A tyrosine on one helix of the target lay against two helices of the binder at once, marking one end of a broad site that continued across the target's strands. The target was ribosomal protein S18-alanine N-acetyltransferase from an unclassified Candidatus Bathyarchaeota, and the binder was a three-helix minibinder of 72 residues. All structures were predicted, and every verdict on binding was computed from them rather than measured.

Target sequence: MPSQVIVRRAEISDLKALYEIEVECFREEAFPLQYLKLFLSDAAFITLVMALEDRIIGYVTARIENFEGKCMGHIYSIAVKPEYRRRGIGSRLLESVEEILKEKGAKVCYLETRKDNLAAINFYLKHEYRVFEVLVDYYGDGKDGIRFLKFL

Starting binder, the first baseline: MTLEEMKRVGRLLKRIAFNEEEFKSLSKALFGLTDEEIELILKDFQKYAERQERLRKRLAKILDKEENGENN

This is the structural model for those sequences.
Amino acid sequence: MPSQVIVRRAEISDLKALYEIEVECFREEAFPLQYLKLFLSDAAFITLVMALEDRIIGYVTARIENFEGKCMGHIYSIAVKPEYRRRGIGSRLLESVEEILKEKGAKVCYLETRKDNLAAINFYLKHEYRVFEVLVDYYGDGKDGIRFLKFL
Amino acid sequence: MTLEEMKRVGRLLKRIAFNEEEFKSLSKALFGLTDEEIELILKDFQKYAERQERLRKRLAKILDKEENGENN
């Protein structure tokens, strides 16, 4: 058992570790390094890391979006290193970022995942997200996405 | 930049850009695209942006009803 596993706000010094996780988890669909820099520097983005002692083993990034006076949360990425999966880490990251989104006034949260990613689909359904729409070719030709929605 | 590379850039930007203004700004800032290159991928983004605007309008209406219900 690790002596301490914590969720904290990401810092710019975490950039390399975040990129390594993103590439490991998402391969050709990984966000480029420049996007991760944006996630860490722009105030609209909320990035949390799961740290096991000094190692980052997962993270989540969400954005506060304002539209016609309404505040909405948008999750851009949740990633957990493969060797640490199925230990509740993704759930803790998701719940933590949802609390921050709620504190900032978001009443709804949405996200996209691949239609063929059954593990992700089941994960979001477990967390009370519901399918809202299908996004044809969102991840490339023939690679549809599913958009999920949850009321916070 | 090749057509395939441009299509990949467009798909990546679609996943992060909030609207057309941000799409153009990020295209230049992150990928160094020229105005001409942006125009080549803009039409596909515009179709997506119209769908995203409808999504956000639907969500805003739903949230209006929820707020009114909470005040009752």
């Amino acid at each position: 058992m690790p002596s301490q596993v914590i969720v904290r706000r990401a810092e710019i010094s975490d950039l390399k570790a975040l990129y390594e996780i993103e590439v490991e988890c998402f391969r050709e669909e990984a966000f480029p390094l420049q996007y991760l820099k944006l996630f860490l520097s722009d105030a609209a983005f909320i990035t949390l890391v799961m740290a096991l002692e000094d190692r980052i083993i997962g993270y989540v990034t969400a954005r506060i979006e304002n539209f016609e006076g309404k505040c909405m949360g948008h999750i851009y990425s949740i990633a957990v290193k493969p060797e640490y999966r199925r230990r509740g880490i993704g759930s803790r990251l998701l719940e933590s970022v949802e609390e921050i989104l709620k504190e900032k006034g978001a009443k709804v949260c949405y996200l996209e995942t691949r239609k063929d990613n059954l593990a992700a689909i089941n994960f979001y359904l477990k967390h009370e997200y519901r399918v809202f729409e299908v996004l044809v070719d969102y991840y490339g030709d023939g690679k549809d996405g599913i958009r999920f929605l949850k009321f916070l | 930049m090749t057509l395939e590379e441009m299509k990949r850039v467009g798909r990546l930007l679609k996943r992060i850009a909030f609207n057309e203004e941000e799409f153009k700004s990020l295209s230049k800032a992150l990928f160094g695209l020229t105005d001409e290159e942006i125009e080549l991928i803009l039409k596909d983004f515009q179709k997506y942006a119209e769908r995203q605007e409808r999504l956000r309008k639907r969500l805003a209406k739903i949230l209006d009803k929820e707020e009114n219900g909470e005040n009752n």

## Mutant 1: R56W and L59R

Both substitutions fell in binder helix 3. Arg56 had formed a salt bridge with target Glu65, hydrogen-bonded to Tyr110 and rested on Phe67 and Met72, while binder Leu59 had touched target Met72 and Leu149. The mutant was a far poorer predicted binder and could not be placed reliably. Losing a charge pair and pushing a charge into a nonpolar patch were both plausible causes.

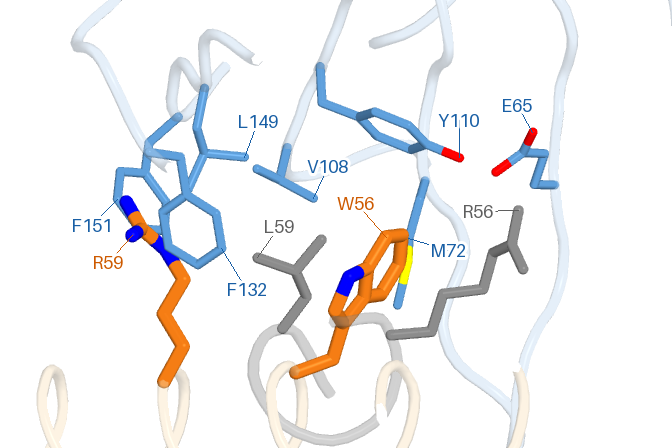
R56W and L59R laid onto the baseline pose, with old side chains gray, new ones orange and target residues, including Glu65, Met72 and Leu149, blue. These views use one predicted model apiece and draw its polar contacts as dashes; the text follows the consensus of the predictions, so the two can differ.

## Mutant 2: R51L

Arg51 in binder helix 3 had paired with target Glu133 and hydrogen-bonded to the Val134 backbone. With leucine there, the design was a comparable predicted binder and was not kept. Leu51 made no consistent contact, suggesting that these polar links added little.

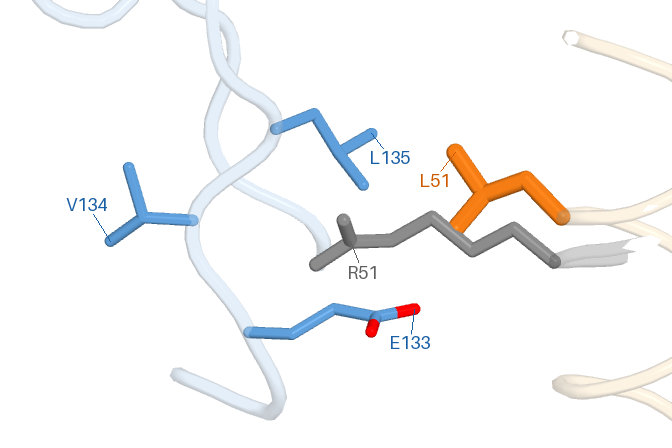
R51L beside target Glu133, Val134 and Leu135.

## Mutant 3: Y48F

This substitution removed the hydroxyl from binder Tyr48, which had leaned from helix 3 onto target Tyr138 and hydrogen-bonded to Arg147. Predicted binding hardly moved, and the baseline stood. The ring still met Tyr138, so the hydroxyl appeared dispensable.

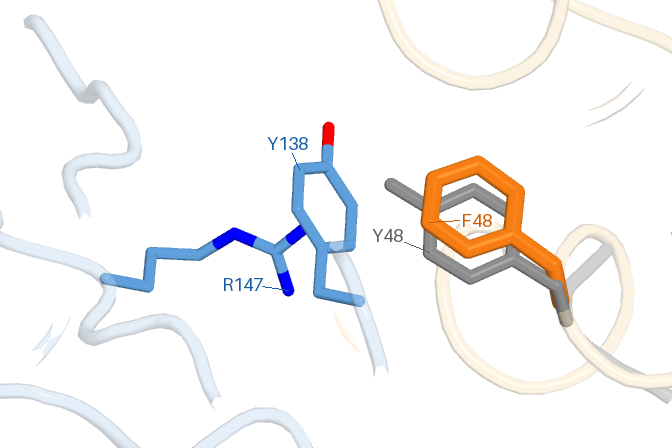
Y48F with target Tyr138 and Arg147.

## Mutant 4: D64A

Late in binder helix 3, Asp64 had formed a salt bridge with target Lys70. The alanine mutant was neither a better nor a poorer predicted binder and was set aside. Ala64 only grazed the lysine, whose other partner, binder Glu67, may have sufficed.

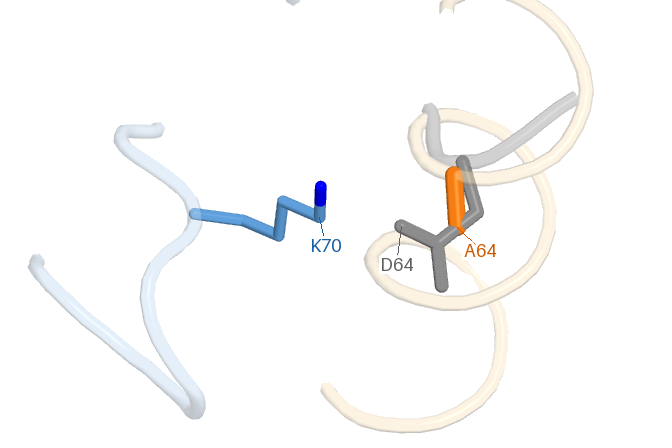
D64A next to target Lys70.

## Mutant 5: L12D and R56I

Leu12 in binder helix 1 had lain against target Pro32 and Tyr35, and binder Arg56 had bonded to target Glu65 and Tyr110. Replacing both gave a poorer predicted binder. Asp12 retained Tyr35, and Ile56 still touched target Phe67 and Met72 but lacked arginine's polar bonds. That loss was a likely cause, though the pair did not isolate it.

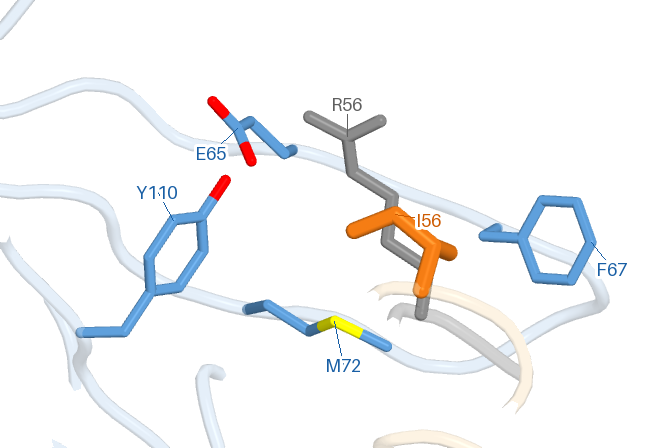
R56I among target Glu65, Phe67, Met72 and Tyr110.

## Mutant 6: R15V and L55V

Binder Arg15, in helix 1, had hydrogen-bonded to the target's Glu29 backbone and contacted its Phe31, Tyr138 and Tyr139. Binder Leu55, in helix 3, had sat against target Tyr110, Phe132 and Arg147. This mutant was a much poorer predicted binder, with no dependable docking arrangement. Valine is short and less suited to helices, so either substitution could have been responsible.

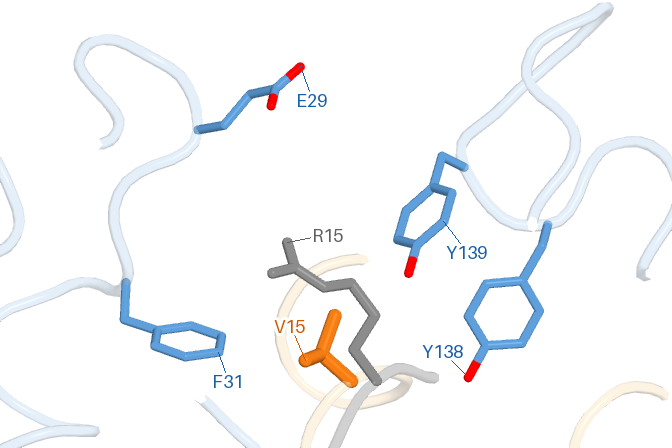
R15V with target Glu29, Phe31, Tyr138 and Tyr139.

## Mutant 7: L59I and E70N

Binder Leu59 had touched target Met72 and Leu149, whereas Glu70 in the binder's tail had no regular partner. The result was a similar predicted binder, leaving the baseline unchanged. Ile59 kept both contacts and added target Val108, consistent with a patch that accepted either aliphatic shape. Asn70 remained free.

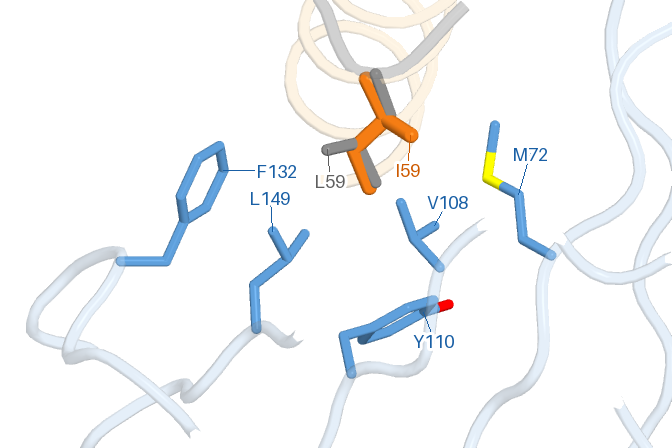
L59I near target Met72, Val108 and Leu149.

## Mutant 8: R8Y

Arg8 in binder helix 1 had donated a hydrogen bond to the backbone of target Glu28. Tyrosine left predicted binding about level and was not adopted. It merely brushed target Glu28 and Ala30, implying that the original bond mattered little.

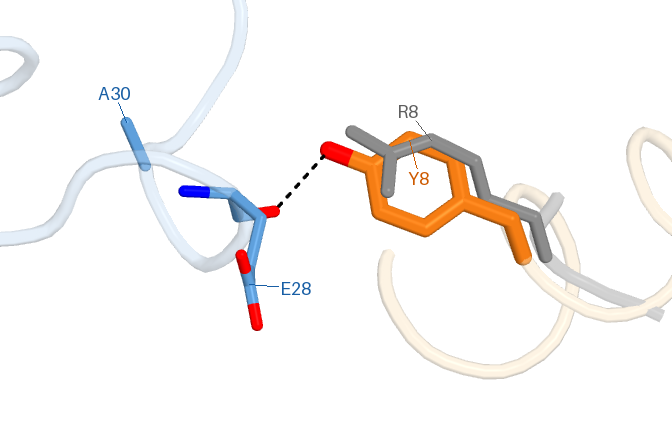
R8Y beside target Glu28 and Ala30.

## Mutant 9: R56A

Alanine removed the reach of binder Arg56 to target Glu65, Phe67, Met72 and Tyr110. This made a poorer predicted binder whose position on the target was uncertain. As a lone substitution, it indicated that arginine itself mattered, probably by combining a positive charge with a long stem for packing.

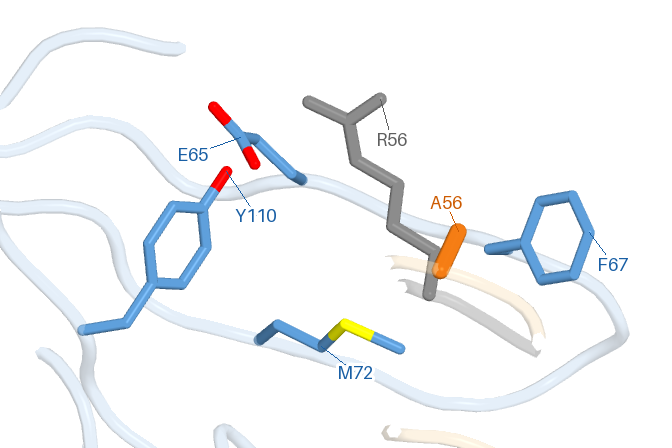
R56A with target Glu65, Phe67, Met72 and Tyr110.

## Mutant 10: L12F

Phenylalanine replaced binder Leu12 against target Pro32 and Tyr35. The mutant was a roughly equal predicted binder, so leucine stayed. The ring also reached target Glu29, Ala30 and Phe31, but wider coverage of this loop apparently brought no net benefit.

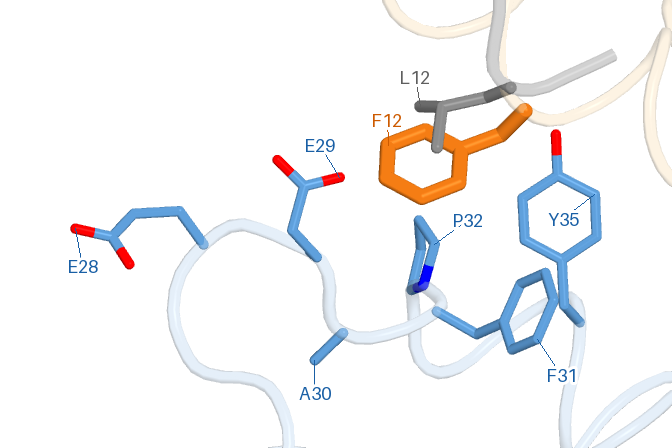
L12F alongside target Glu28 through Pro32 and Tyr35.

## Mutant 11: L12D and L55F

Two binder leucines changed: Leu12, against target Pro32 and Tyr35, and Leu55, against target Tyr110, Phe132 and Arg147. The pair produced a better predicted binder, which became the baseline. Both new residues kept those neighbours. Phe55 plausibly suited the two aromatic rings and the arginine better than leucine had, although neither substitution was tested alone.

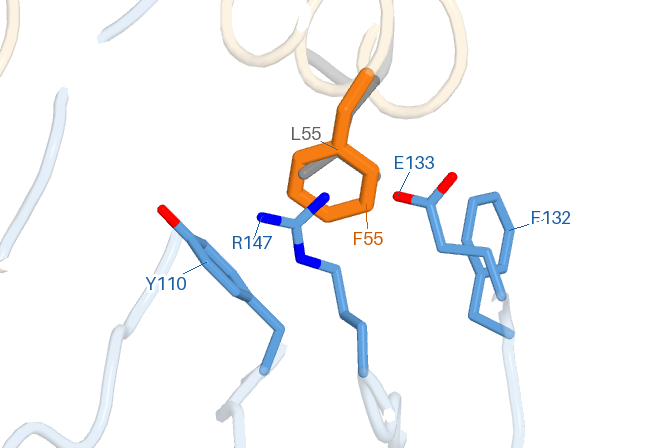
L55F among target Tyr110, Phe132, Glu133 and Arg147.

## Mutant 12: F31W

The binder's own Phe31, in helix 2, had rested on target Gln34 and Tyr35. Tryptophan made a better predicted binder and was carried forward. Its larger ring system extended to target Pro32, and it hydrogen-bonded to Tyr35, either of which could explain the gain.

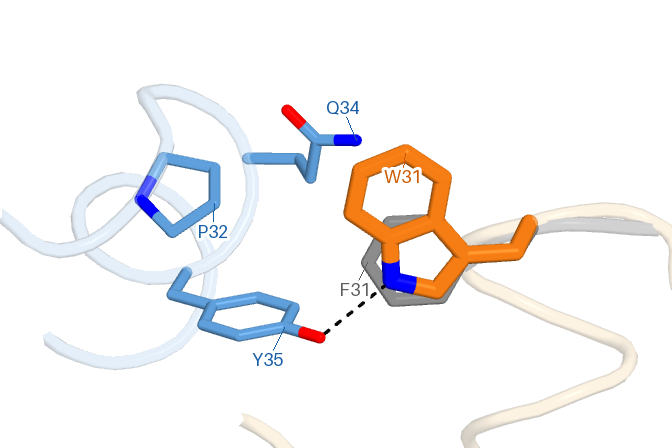
F31W with target Pro32, Gln34 and Tyr35.

## Mutant 13: D12Y and A17W

Binder Asp12 had touched target Tyr35, while Ala17, in the loop after binder helix 1, had no stable contact. A far poorer predicted binder resulted. Tyr12 spread over target Ala30, Phe31, Pro32 and Tyr35, and Trp17 skimmed target Arg63 and Tyr76. Hydrogen bonds from the binder's Ile16 backbone to Arg63 and from its Trp31 to Tyr35 disappeared, suggesting that added bulk at one or both positions disturbed neighbouring contacts.

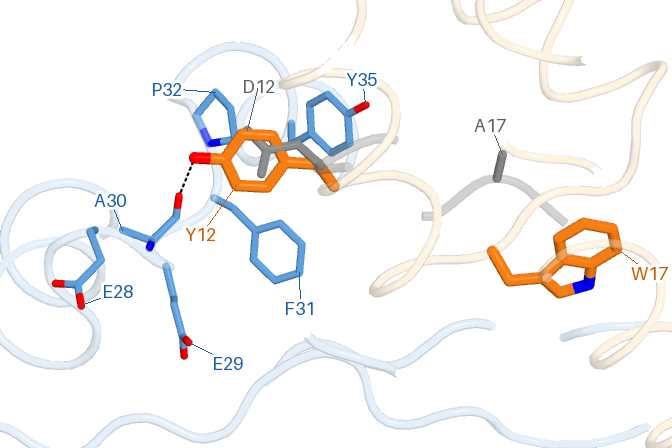
The D12Y and A17W mutant, with target Glu28 through Pro32 and Tyr35.

## Mutant 14: R56E and E66I

In binder helix 3, Arg56 had paired with target Glu65, and Glu66 had lain on target Phe151. The mutant was a poorer predicted binder than the baseline. Ile66 preserved its contact, but Glu56 put a negative charge near Glu65, making the charge reversal the likelier cause.

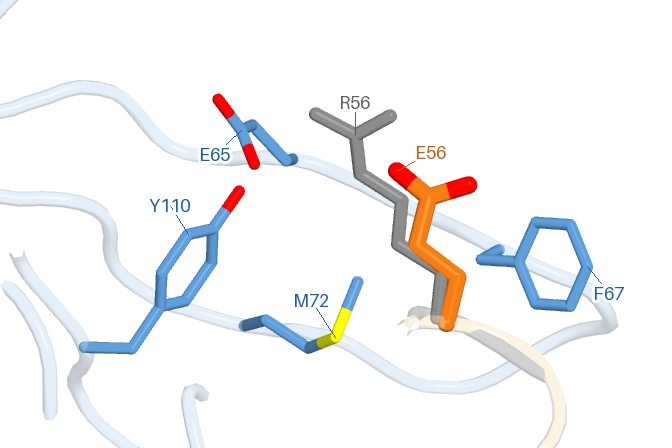
R56E near target Glu65, Phe67, Met72 and Tyr110.

## Mutant 15: E22Y and Y48V

Glu22 in binder helix 2 had formed a salt bridge with target Arg63, and binder Tyr48 had both touched and hydrogen-bonded to target Tyr138. Together the substitutions yielded a poorer predicted binder. Tyr22 met Arg63 without a complementary charge, and Val48 no longer held Tyr138. Either loss could have accounted for the decline.

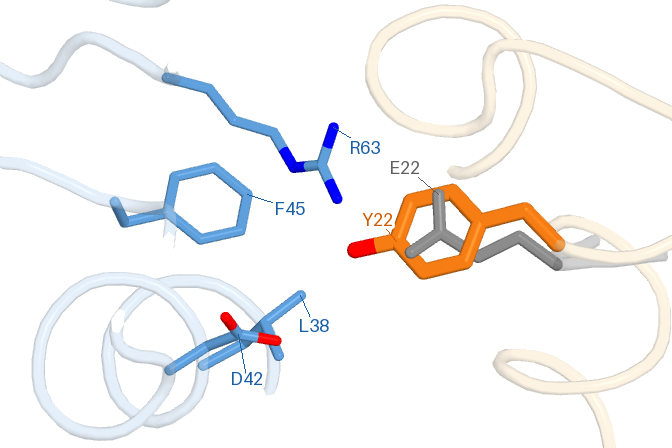
E22Y with target Leu38, Asp42, Phe45 and Arg63.

## Mutant 16: K14G and W31F

Lys14 in binder helix 1 had scarcely reached target Tyr138, while binder Trp31 had engaged target Pro32, Gln34 and Tyr35. This was a better predicted binder and took over as the baseline. Gly14 had no lasting contact, and the restored phenylalanine gave up Pro32 and the hydrogen bond to Tyr35. Elsewhere, binder Arg8 bonded to the backbone of target Glu29 and Ala30, and the binder's Arg15 backbone bonded to target Tyr76. Since tryptophan alone had helped earlier, glycine may have let helix 1 settle differently, but the contacts offered no clear explanation.

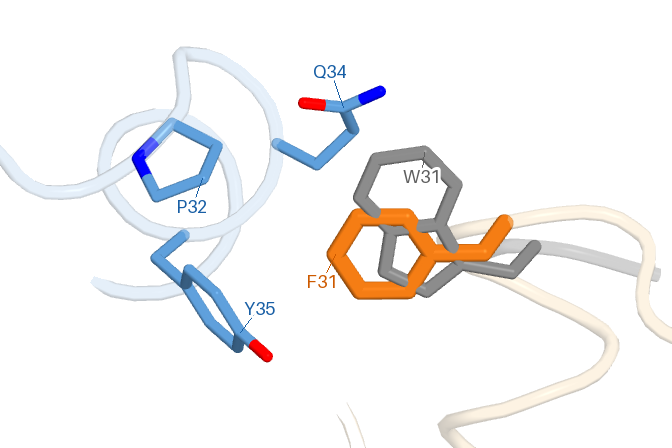
W31F beside target Pro32, Gln34 and Tyr35.

## Mutant 17: E53Y

Glu53 in binder helix 3 had rested against target Phe67. The tyrosine version was much the same as a predicted binder and was not retained. It kept that contact, and binder Lys57 gained a salt bridge with target Glu68, so this position seemed tolerant but offered little to gain.

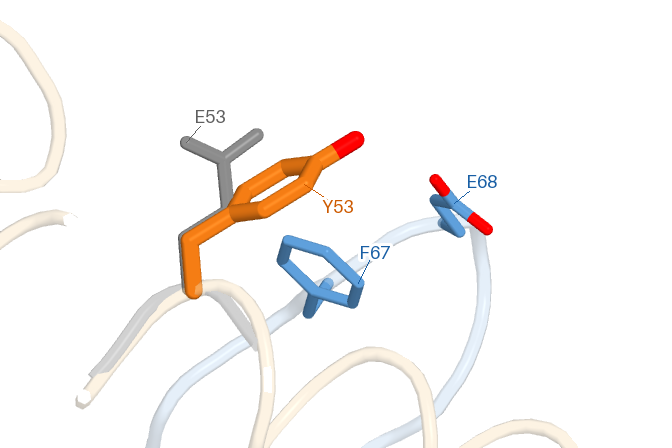
E53Y with target Phe67 and Glu68.

## Mutant 18: I16M

At the end of binder helix 1, Ile16 had contacted target Tyr35 and Tyr76, with its backbone bonded to target Arg63. Methionine gave a better predicted binder and entered the baseline. It kept these contacts, reached target Phe31 and Phe39, and added a backbone hydrogen bond to Tyr76. Its longer, flexible side chain probably fitted this aromatic pocket more fully than branched isoleucine.

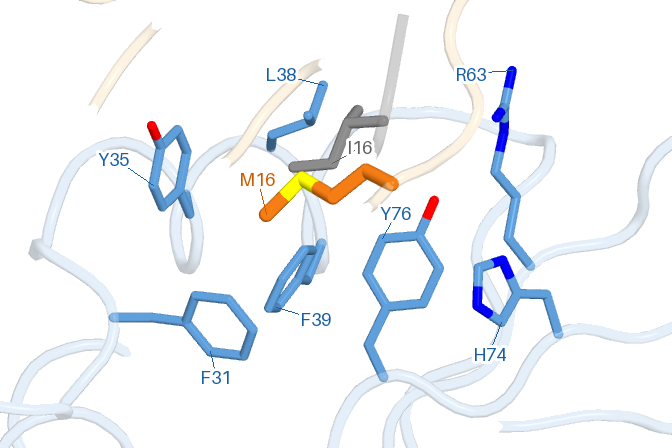
I16M among target Phe31, Tyr35, Phe39, Arg63 and Tyr76.

## Mutant 19: F18K

Phe18, in the loop between binder helices 1 and 2, had covered target Leu38, Phe45 and Arg63. With lysine, the design was a poorer predicted binder. Lys18 lost that packing and brought a positive charge close to Arg63, while binder Met16 lost target Phe31 and Phe39. Repulsion and reduced nonpolar contact probably both contributed.

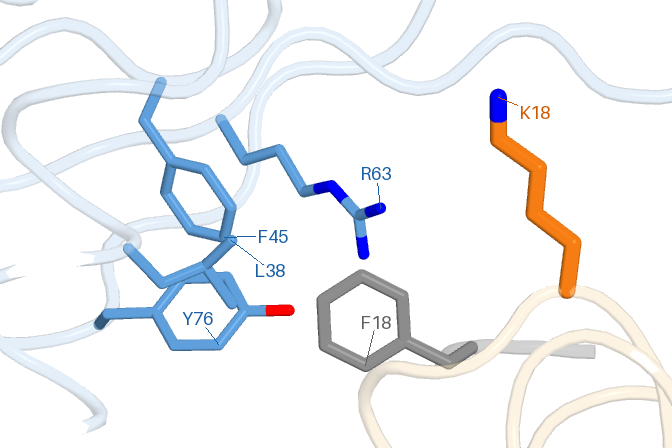
F18K near target Leu38, Phe45, Arg63 and Tyr76.

## The final design and the target's preferences

Mutant 18 was the best overall and a far better predicted binder than the start, with a confidently modelled interface. It carried L12D, K14G, I16M and L55F, position 31 having returned to phenylalanine.

Final binder sequence: MTLEEMKRVGRDLGRMAFNEEEFKSLSKALFGLTDEEIELILKDFQKYAERQERFRKRLAKILDKEENGENN

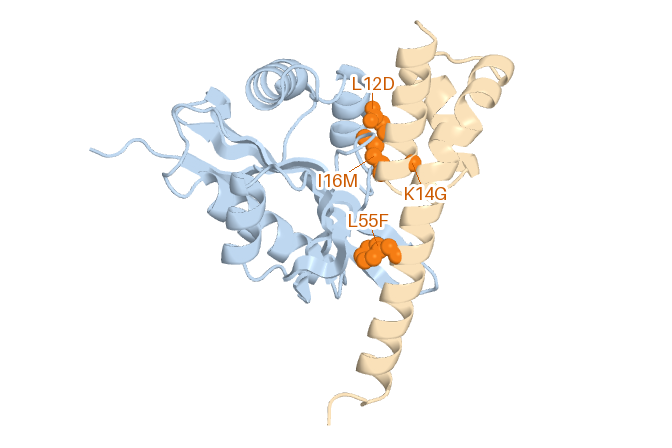
The whole final complex, with the target pale blue, the binder pale orange and side chains that differ from the start as orange spheres.

Around target Tyr35, the predictions favored a flexible nonpolar methionine at binder position 16, supported by aromatic residues at 18 and 31. On the target's strands, they favored arginine at binder position 56, opposite target Glu65, and accepted leucine or isoleucine at binder position 59. Paired substitutions gave less direct support for the binder's Phe55, Asp12 and Gly14, and for keeping its Arg15, its Glu22 and a ring at 48. The polar contacts of binder positions 8, 51 and 64 were individually expendable, and 53 tolerated tyrosine.

The predictions disfavored replacing binder Arg56 and placing like charges beside target Arg63 or Glu65. They also went against paired changes that shortened binder residues 15 and 55 to valine or crowded 12 and 17 with large rings. Overall, they favored well-fitted nonpolar side chains on the target's aromatic patches, with complementary charges alongside.